# Mutating a minibinder against a phosphohexomutase domain

A tryptophan flanked by glutamates marks one edge of the site on this target, a bacterial alpha-D-phosphohexomutase C-terminal domain-containing protein. All structures and binding effects here are computed, not measured.

Target: MPCADREKFSIVSALVEHFRERYEVIDVDGARVLFEEGWGLVRASNTQPVLVARCEARTKEGLDRICGIMKEALRKFPEVGDFEWEF

Starting binder, 90 residues: SGNLTATIRIVPTRGKVEELVRRGNIRRAIRRLEKAIRDNRRMARIFAAELESGRLDPDVRRSTEEDLARARRRVREYEEMLRELRRRLQ

Backbone model:
């Protein structure tokens, strides 16, 4: 039985491949990208048609850098659209 | 922990269109698909131009080829959805 390509899961898979070129990525539940100052995560909800993205860092400057990196990568997918992080 | 965080919930195009259709907002679903098609076509042109330039490292070239293929696939998928929704308005 063929399964339809799910947009949210294909985005997460592409992000794992994209980030592994330069960063350590843990892909157990989405794309968790490790940085010196913290981490960024993009995961697909199993129950809703949404992506959940979260960034964490020790400092505001580190958080801003990680948020920028994650947003730049997500912007490669026009179906994501523009967004502003919620702090 | 004492760390700072930022979060967002994002509804990509297919999910947003499905939500709008469930709510009876067919015209808005159509407009969202039309925008997504335009955006993916624009990105496909950008990726194709980068590949034509001959200036990409091999690993960047491969990922750009994948990005181009994905953008073109998204256009085809959204065009099919658009045709279906337009029939519903007839």
């Amino acid at each position: 039985m063929p399964c339809a390509d799910r947009e949210k899961f294909s985005i997460v898979s592409a992000l794992v491949e994209h980030f592994r070129e330069r960063y350590e990525v843990i892909d157990v539940d989405g794309a968790r990208v490790l940085f010196e100052e913290g981490w960024g995560l993009v995961r697909a909800s199993n129950t809703q048609p949404v992506l959940v993205a979260r960034c964490e860092a020790r400092t505001k400057e580190g958080l801003d850098r990680i948020c920028g990196i994650m947003k730049e990568a997500l912007r490669k997918f026009p179906e994501v659209g523009d967004f502003e992080w919620e702090f | 922990s004492g760390n700072l965080t930022a979060t967002i919930r994002i509804v990509p195009t297919r999910g947003k269109v499905e939500e709008l259709v469930r709510r009876g907002n067919i015209r808005r679903a159509i407009r969202r698909l039309e925008k997504a098609i335009r955006d993916n076509r624009r990105m496909a042109r950008i990726f194709a131009a980068e590949l034509e330039s001959g200036r990409l490292d091999p690993d960047v070239r491969r990922s750009t080829e994948e990005d181009l293929a994905r953008a073109r696939r998204r256009v085809r998928e959204y065009e099919e959805m658009l045709r279906e929704l337009r029939r519903r308005l007839q």

The binder's first strand pairs with target residues L51 to A57, while its helices lie near target E7, E17 and E79. Each trial mutates the binder and is compared with the parent, the best design so far.

## Trial 1: R74→D

Binder R74, in the third helix, forms salt bridges with target E7 and E79 and a hydrogen bond with S10. Where is R74→D predicted to stand against the parent?

Result: Behind it, with no reliable placement on the target. Aspartate probably repels the glutamates that arginine attracted.

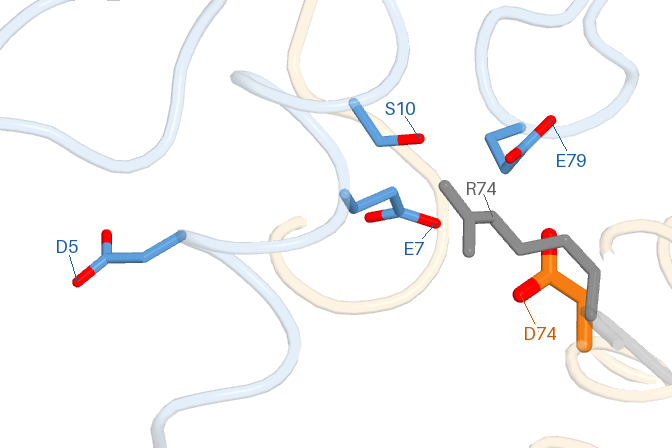
R74→D near target E7, S10 and E79; old side chains are gray, new ones orange and target residues blue. In every panel, a dashed line is a polar contact in that particular model; a bond that most other predictions lack is treated as absent in the text.

## Trial 2: R9→F/R32→K/E66→D/R74→L

Binder R9 hydrogen-bonds to target Q48, R32 grazes E79, E66 sits near like-charged E17, and R74 bridges E7 and E79. What affinity change is expected?

Result: A decrease, and the complex is uncertain. Lost polar contacts may contribute, but no mutation can be singled out.

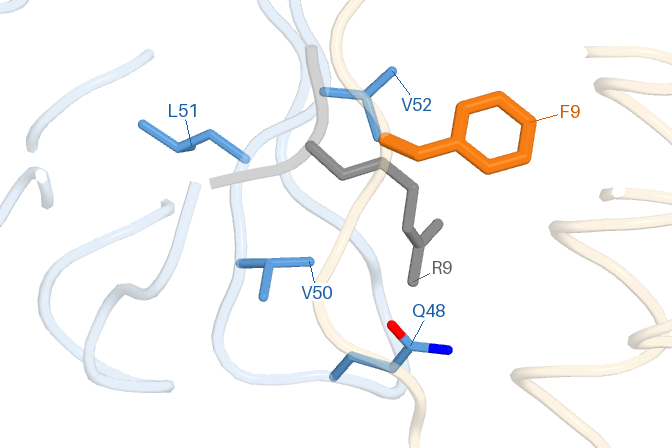
R9→F near target Q48, V50 and V52.

## Trial 3: R74→F

The parent retains R74 and its bonds to target E7, S10 and E79. Is phenylalanine predicted to be beneficial here?

Result: Yes, highly, and this becomes the parent. The ring rests against the same residues, while binder N40 and Y78 gain hydrogen bonds to E79 and a few other contacts lapse. A broad ring may cover this surface better than arginine, aspartate or leucine, although leucine was never tried alone.

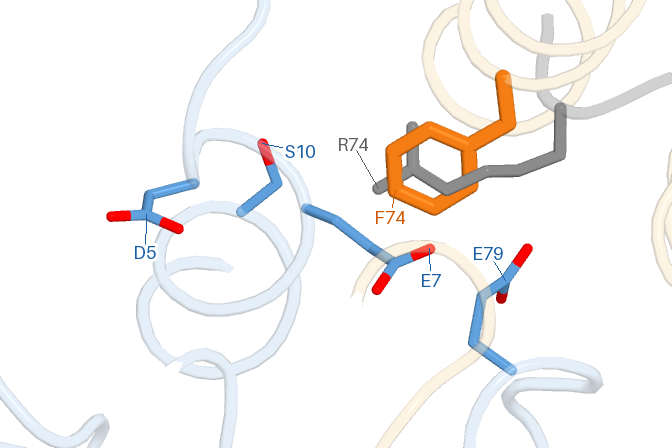
R74→F near target E7, S10 and E79.

## Trial 4: T5→S/A6→E/D39→F/Y78→R

On the binder's strand, T5 touches target R54 and E56, and A6 nestles against L63, W85 and F87. Helical D39 meets P78, and Y78 hydrogen-bonds to E7 and E79. Do these mutations compromise predicted binding?

Result: Yes, severely, leaving no credible complex. Burying glutamate at position 6 is a plausible cause, though not an isolated one.

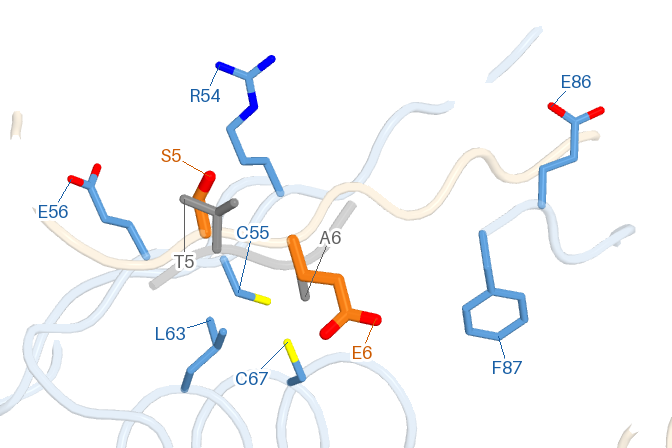
A6→E and T5→S near target R54, L63 and F87.

## Trial 5: I10→R

Binder I10 pairs its backbone with target L51 and tucks its side chain against L74, V80 and F83. Is arginine expected to harm or help?

Result: It is very harmful in the model, which cannot settle the binder's position. This greasy pocket probably accommodates neither its length nor its charge.

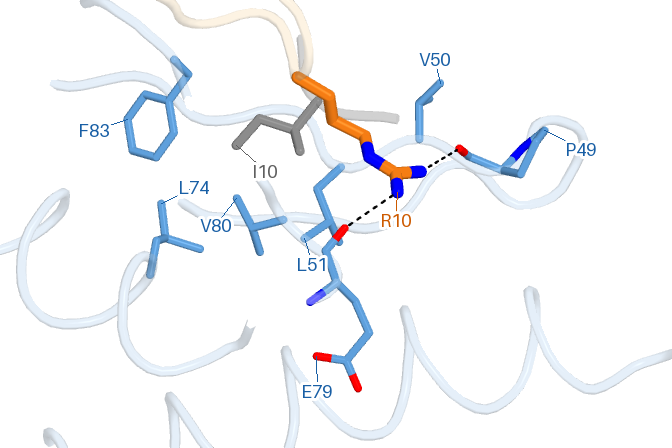
I10→R near target L74, V80 and F83.

## Trial 6: I10→L

Leucine is an isomer of binder I10, which contacts target L74, V80 and F83. Where does this variant stand in predicted binding?

Result: Far behind the parent, with no dependable pose. Hydrophobicity alone seems insufficient; isoleucine's branch near the backbone may suit both strand and pocket.

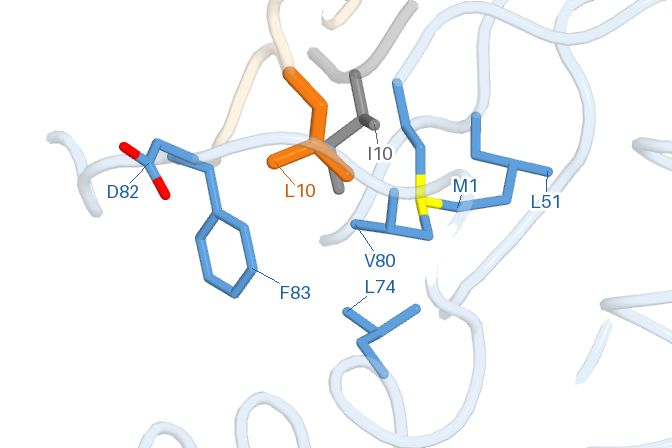
I10→L near target L51, L74 and F83.

## Trial 7: T7→P

Binder T7 lies against target R54 and makes a backbone hydrogen bond with E86. How should proline change affinity?

Result: A large decrease is predicted, and the docking is unresolved. Proline lacks an amide hydrogen and likely disrupts strand pairing.

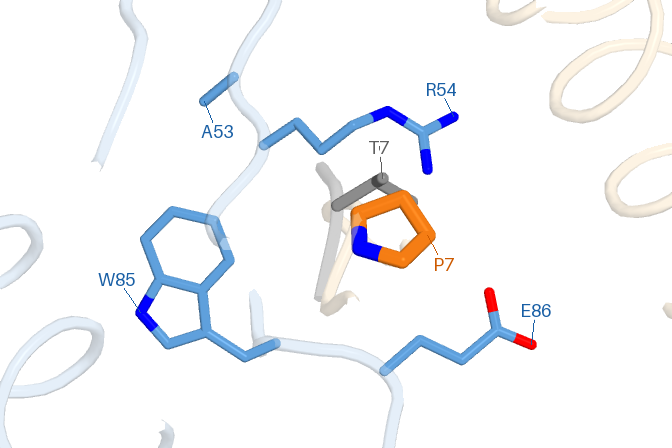
T7→P near target R54 and E86.

## Trial 8: P12→L

Binder P12, in the loop after the strand, touches target E7 and E79. Can leucine be expected to benefit engagement?

Result: Yes, the prediction improves, making this the parent. L12 keeps those neighbors, reaches K8, I11, L51 and V80, and forms a backbone hydrogen bond with P49. It probably fills a recess while supplying the amide hydrogen that proline lacks.

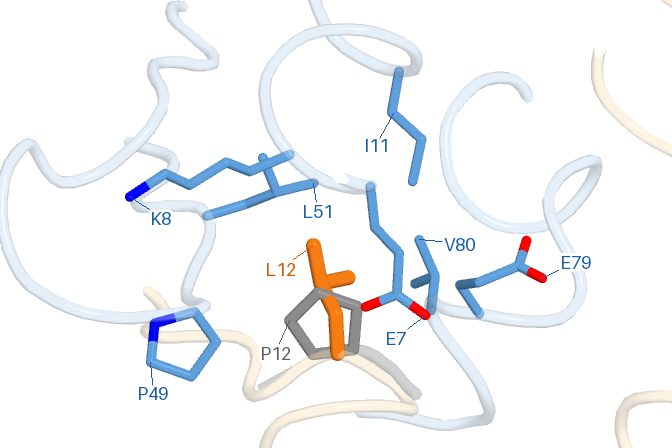
P12→L near target I11, P49 and L51.

## Trial 9: L4→Y

Binder L4 pairs with target A57 at the strand's start and leans on T59 and K60. Does tyrosine compromise modelled binding?

Result: Yes, greatly. Y4 keeps those contacts and adds R58 and L63, so the contacts do not explain the loss.

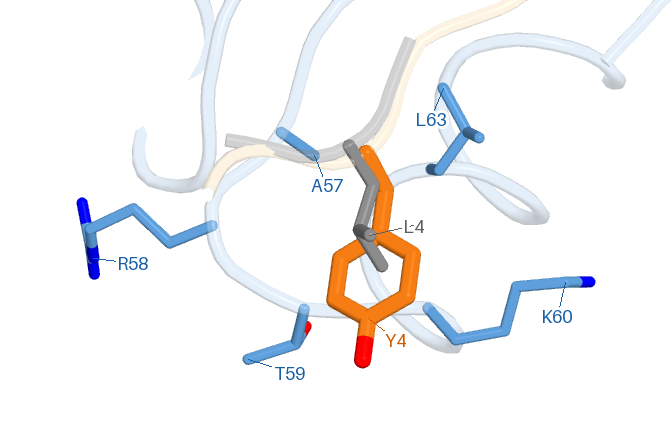
L4→Y near target T59, K60 and L63.

## Trial 10: A6→Y

Binder A6 pairs with target C55, its methyl group facing L63, W85 and F87. Is tyrosine predicted to be harmful or helpful?

Result: Very harmful. Y6 reaches C67 but loses F87, and the binder shifts, with L12 leaving E7. The space probably suits only a small side chain.

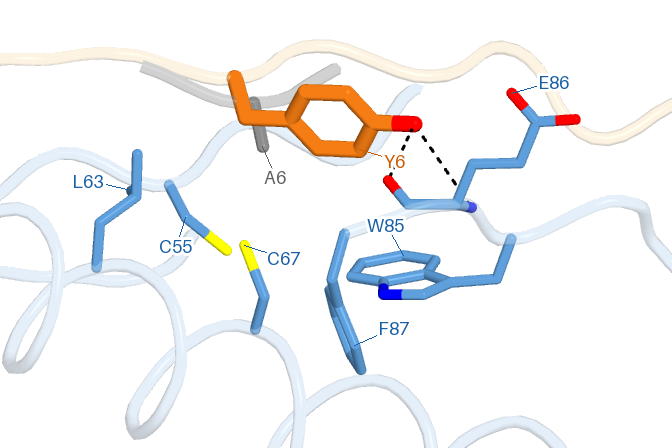
A6→Y near target L63, C67 and W85.

## Trial 11: L12→D

Binder L12 sits among target E7, K8, I11, L51, E79 and V80. How does aspartate compare with the parent in predicted binding?

Result: It falls far behind, with no trustworthy placement. It likely sacrifices nonpolar contact and brings negative charge too near the glutamates.

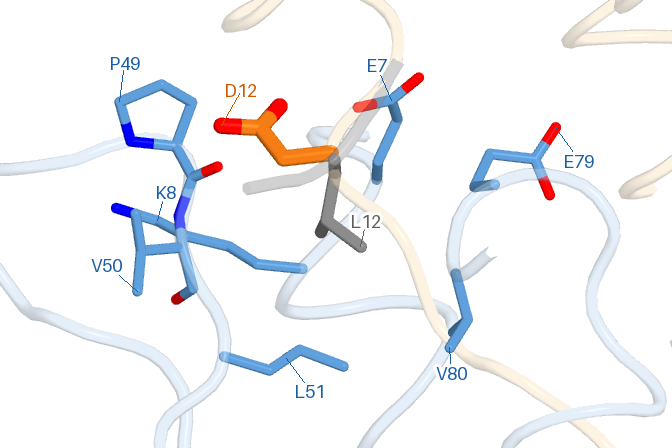
L12→D, overlaid on the parent's pose, near target E7, L51 and E79.

## Trial 12: N3→R/L4→V/T5→I/A6→V

Binder N3 hydrogen-bonds to target E56. Along the strand, L4 touches T59 and K60, T5 touches R54 and E56, and A6 faces L63, W85 and F87. What is the expected effect on affinity?

Result: A steep decrease, without a convincing complex. Even valine might crowd position 6, but the other mutations could be responsible.

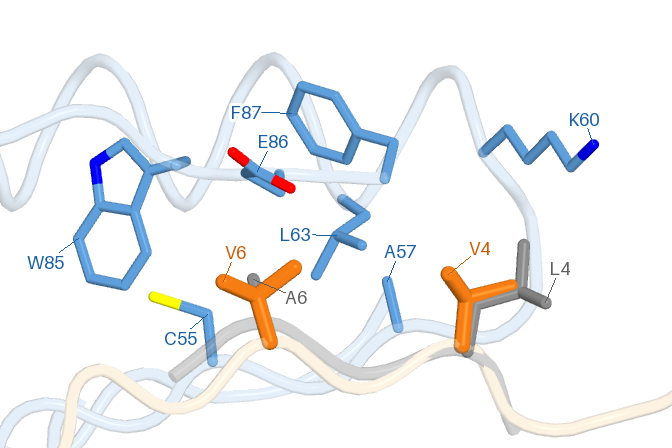
A6→V and L4→V near target K60, L63 and W85.

## Trial 13: I8→D/N40→L/E66→D/R73→K

Binder strand residue I8 pairs with target A53 and contacts F83, W85 and E86. In the helices, N40 hydrogen-bonds to E79, E66 lies near E17, and R73 brushes S10. Is this combination predicted to be beneficial?

Result: No, it is strongly detrimental, and the binding mode is uncertain. Charge against the aromatic rings is one suspect, and losing N40's hydrogen bond is another.

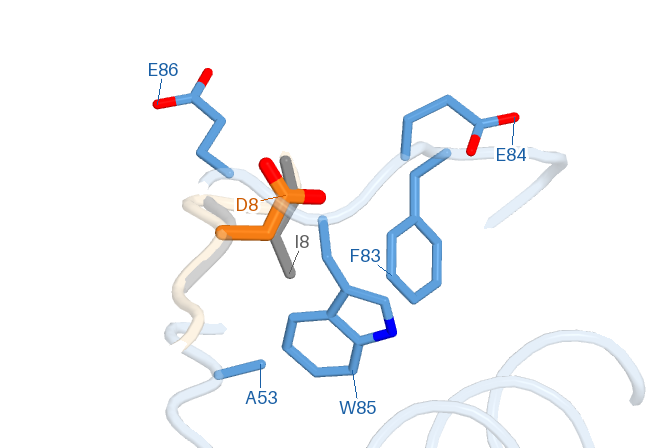
I8→D near target A53, F83 and W85.

## Trial 14: L12→W

Binder L12 occupies the recess by target I11, L51 and V80. Would tryptophan compromise predicted binding?

Result: Yes, badly, and no clear pose emerges. Its double ring is probably too bulky for the space leucine fills.

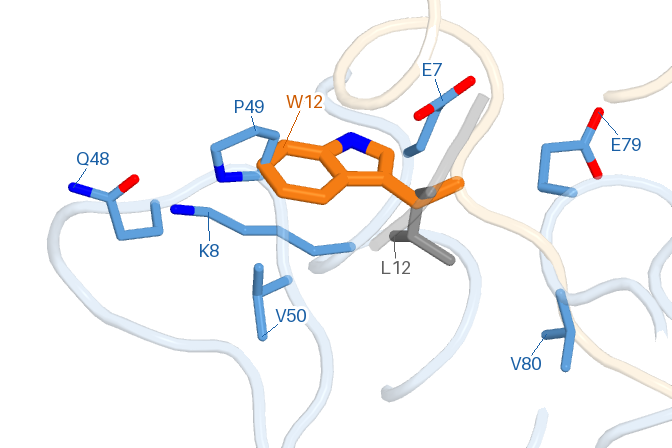
L12→W, overlaid on the parent's pose, near target E7, P49 and V80.

## Trial 15: R9→A/L12→Y/S63→D/Y78→F

Binder R9 now rests on target V50, L12 fills its recess, S63 skims E17 and E21, and Y78 hydrogen-bonds to E7 and E79. Should this set harm or help?

Result: The model finds it very harmful and cannot place the binder reliably. Bulk at position 12 would echo the tryptophan outcome, but removing Y78's hydroxyl or adding negative charge may also matter.

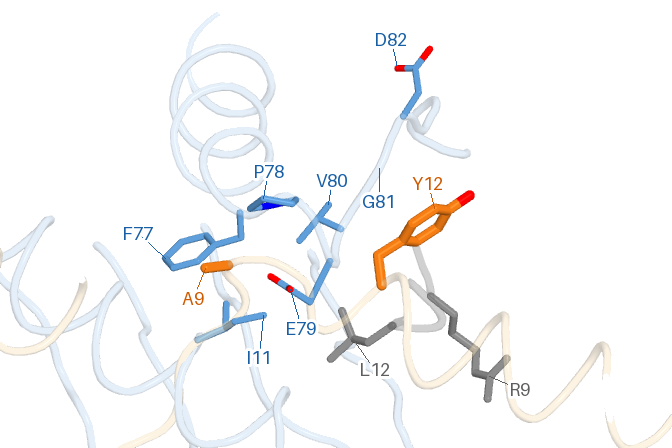
L12→Y and R9→A, overlaid on the parent's pose, with target I11, E79 and V80.

## Trial 16: R73→Q

Binder R73, in the third helix, makes only glancing contact with target S10. Where is glutamine predicted to leave the design?

Result: About level with the parent, which is kept. Q73 merely grazes target R6, suggesting a peripheral position.

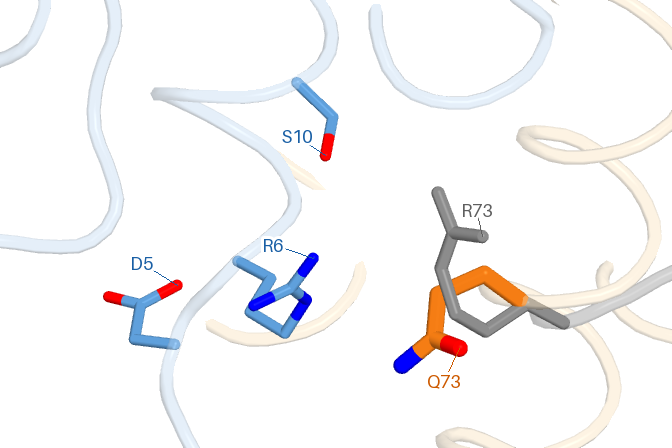
R73→Q near target R6 and S10.

## Trial 17: I8→V/T13→V/D39→G/E66→R

Binder I8 contacts target F83, W85 and E86. T13 touches E79 and bonds through its backbone to E7, D39 meets P78, and E66 faces E17. What affinity change is expected?

Result: An increase, and these mutations are kept. V8 nestles against A53, F83 and W85, V13 stays on E79 without the E7 bond, and G39 hardly reaches P78. R66 forms a salt bridge with E17. Turning repulsion into attraction plausibly helps, but the gain belongs to the whole set.

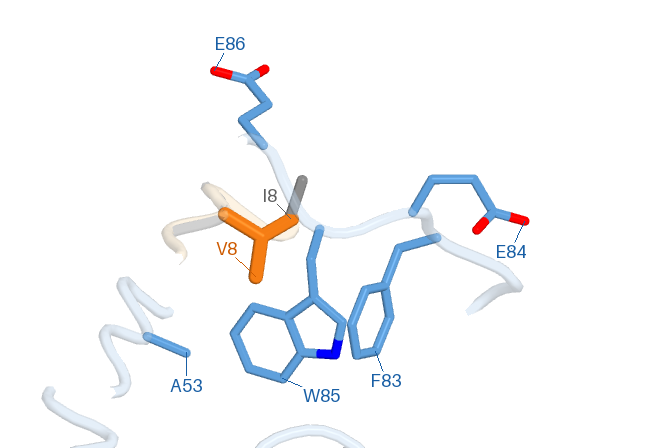
I8→V near target A53, F83 and W85.

## The final design

The best design overall carries I8→V/P12→L/T13→V/D39→G/E66→R/R74→F. Its modelled interface is confident, and its predicted binding is far better than the starting binder's.

Final binder: SGNLTATVRIVLVRGKVEELVRRGNIRRAIRRLEKAIRGNRRMARIFAAELESGRLDPDVRRSTERDLARARRFVREYEEMLRELRRRLQ

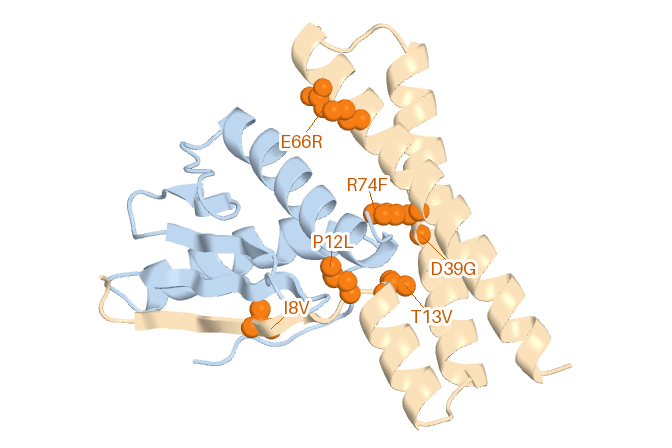
The final complex, with target in pale blue, binder in pale orange and mutated side chains as orange spheres.

## What this target wants

The predictions favor an unbroken binder strand, with positions 4, 6, 8 and 10 pairing along target A57 to L51 and a proline-free position 7 bonding to E86. Its side chains appear to need a close fit: leucine at 4, alanine at 6, valine or isoleucine at 8, and isoleucine at 10. Leucine at 12 adds nonpolar contact and a backbone bond to target P49.

On the helices, the predictions favor phenylalanine at 74 against target E7 and E79, with N40 and Y78 supplying hydrogen bonds nearby. Arginine at 66 complements target E17, though it was tested only in combination, and position 73 tolerates glutamine.

They disfavor charge in the nonpolar pockets, aspartate beside target E7 and E79, and large aromatic rings at binder positions 4, 6 and 12. At position 10, even leucine is predicted to be a poor substitute.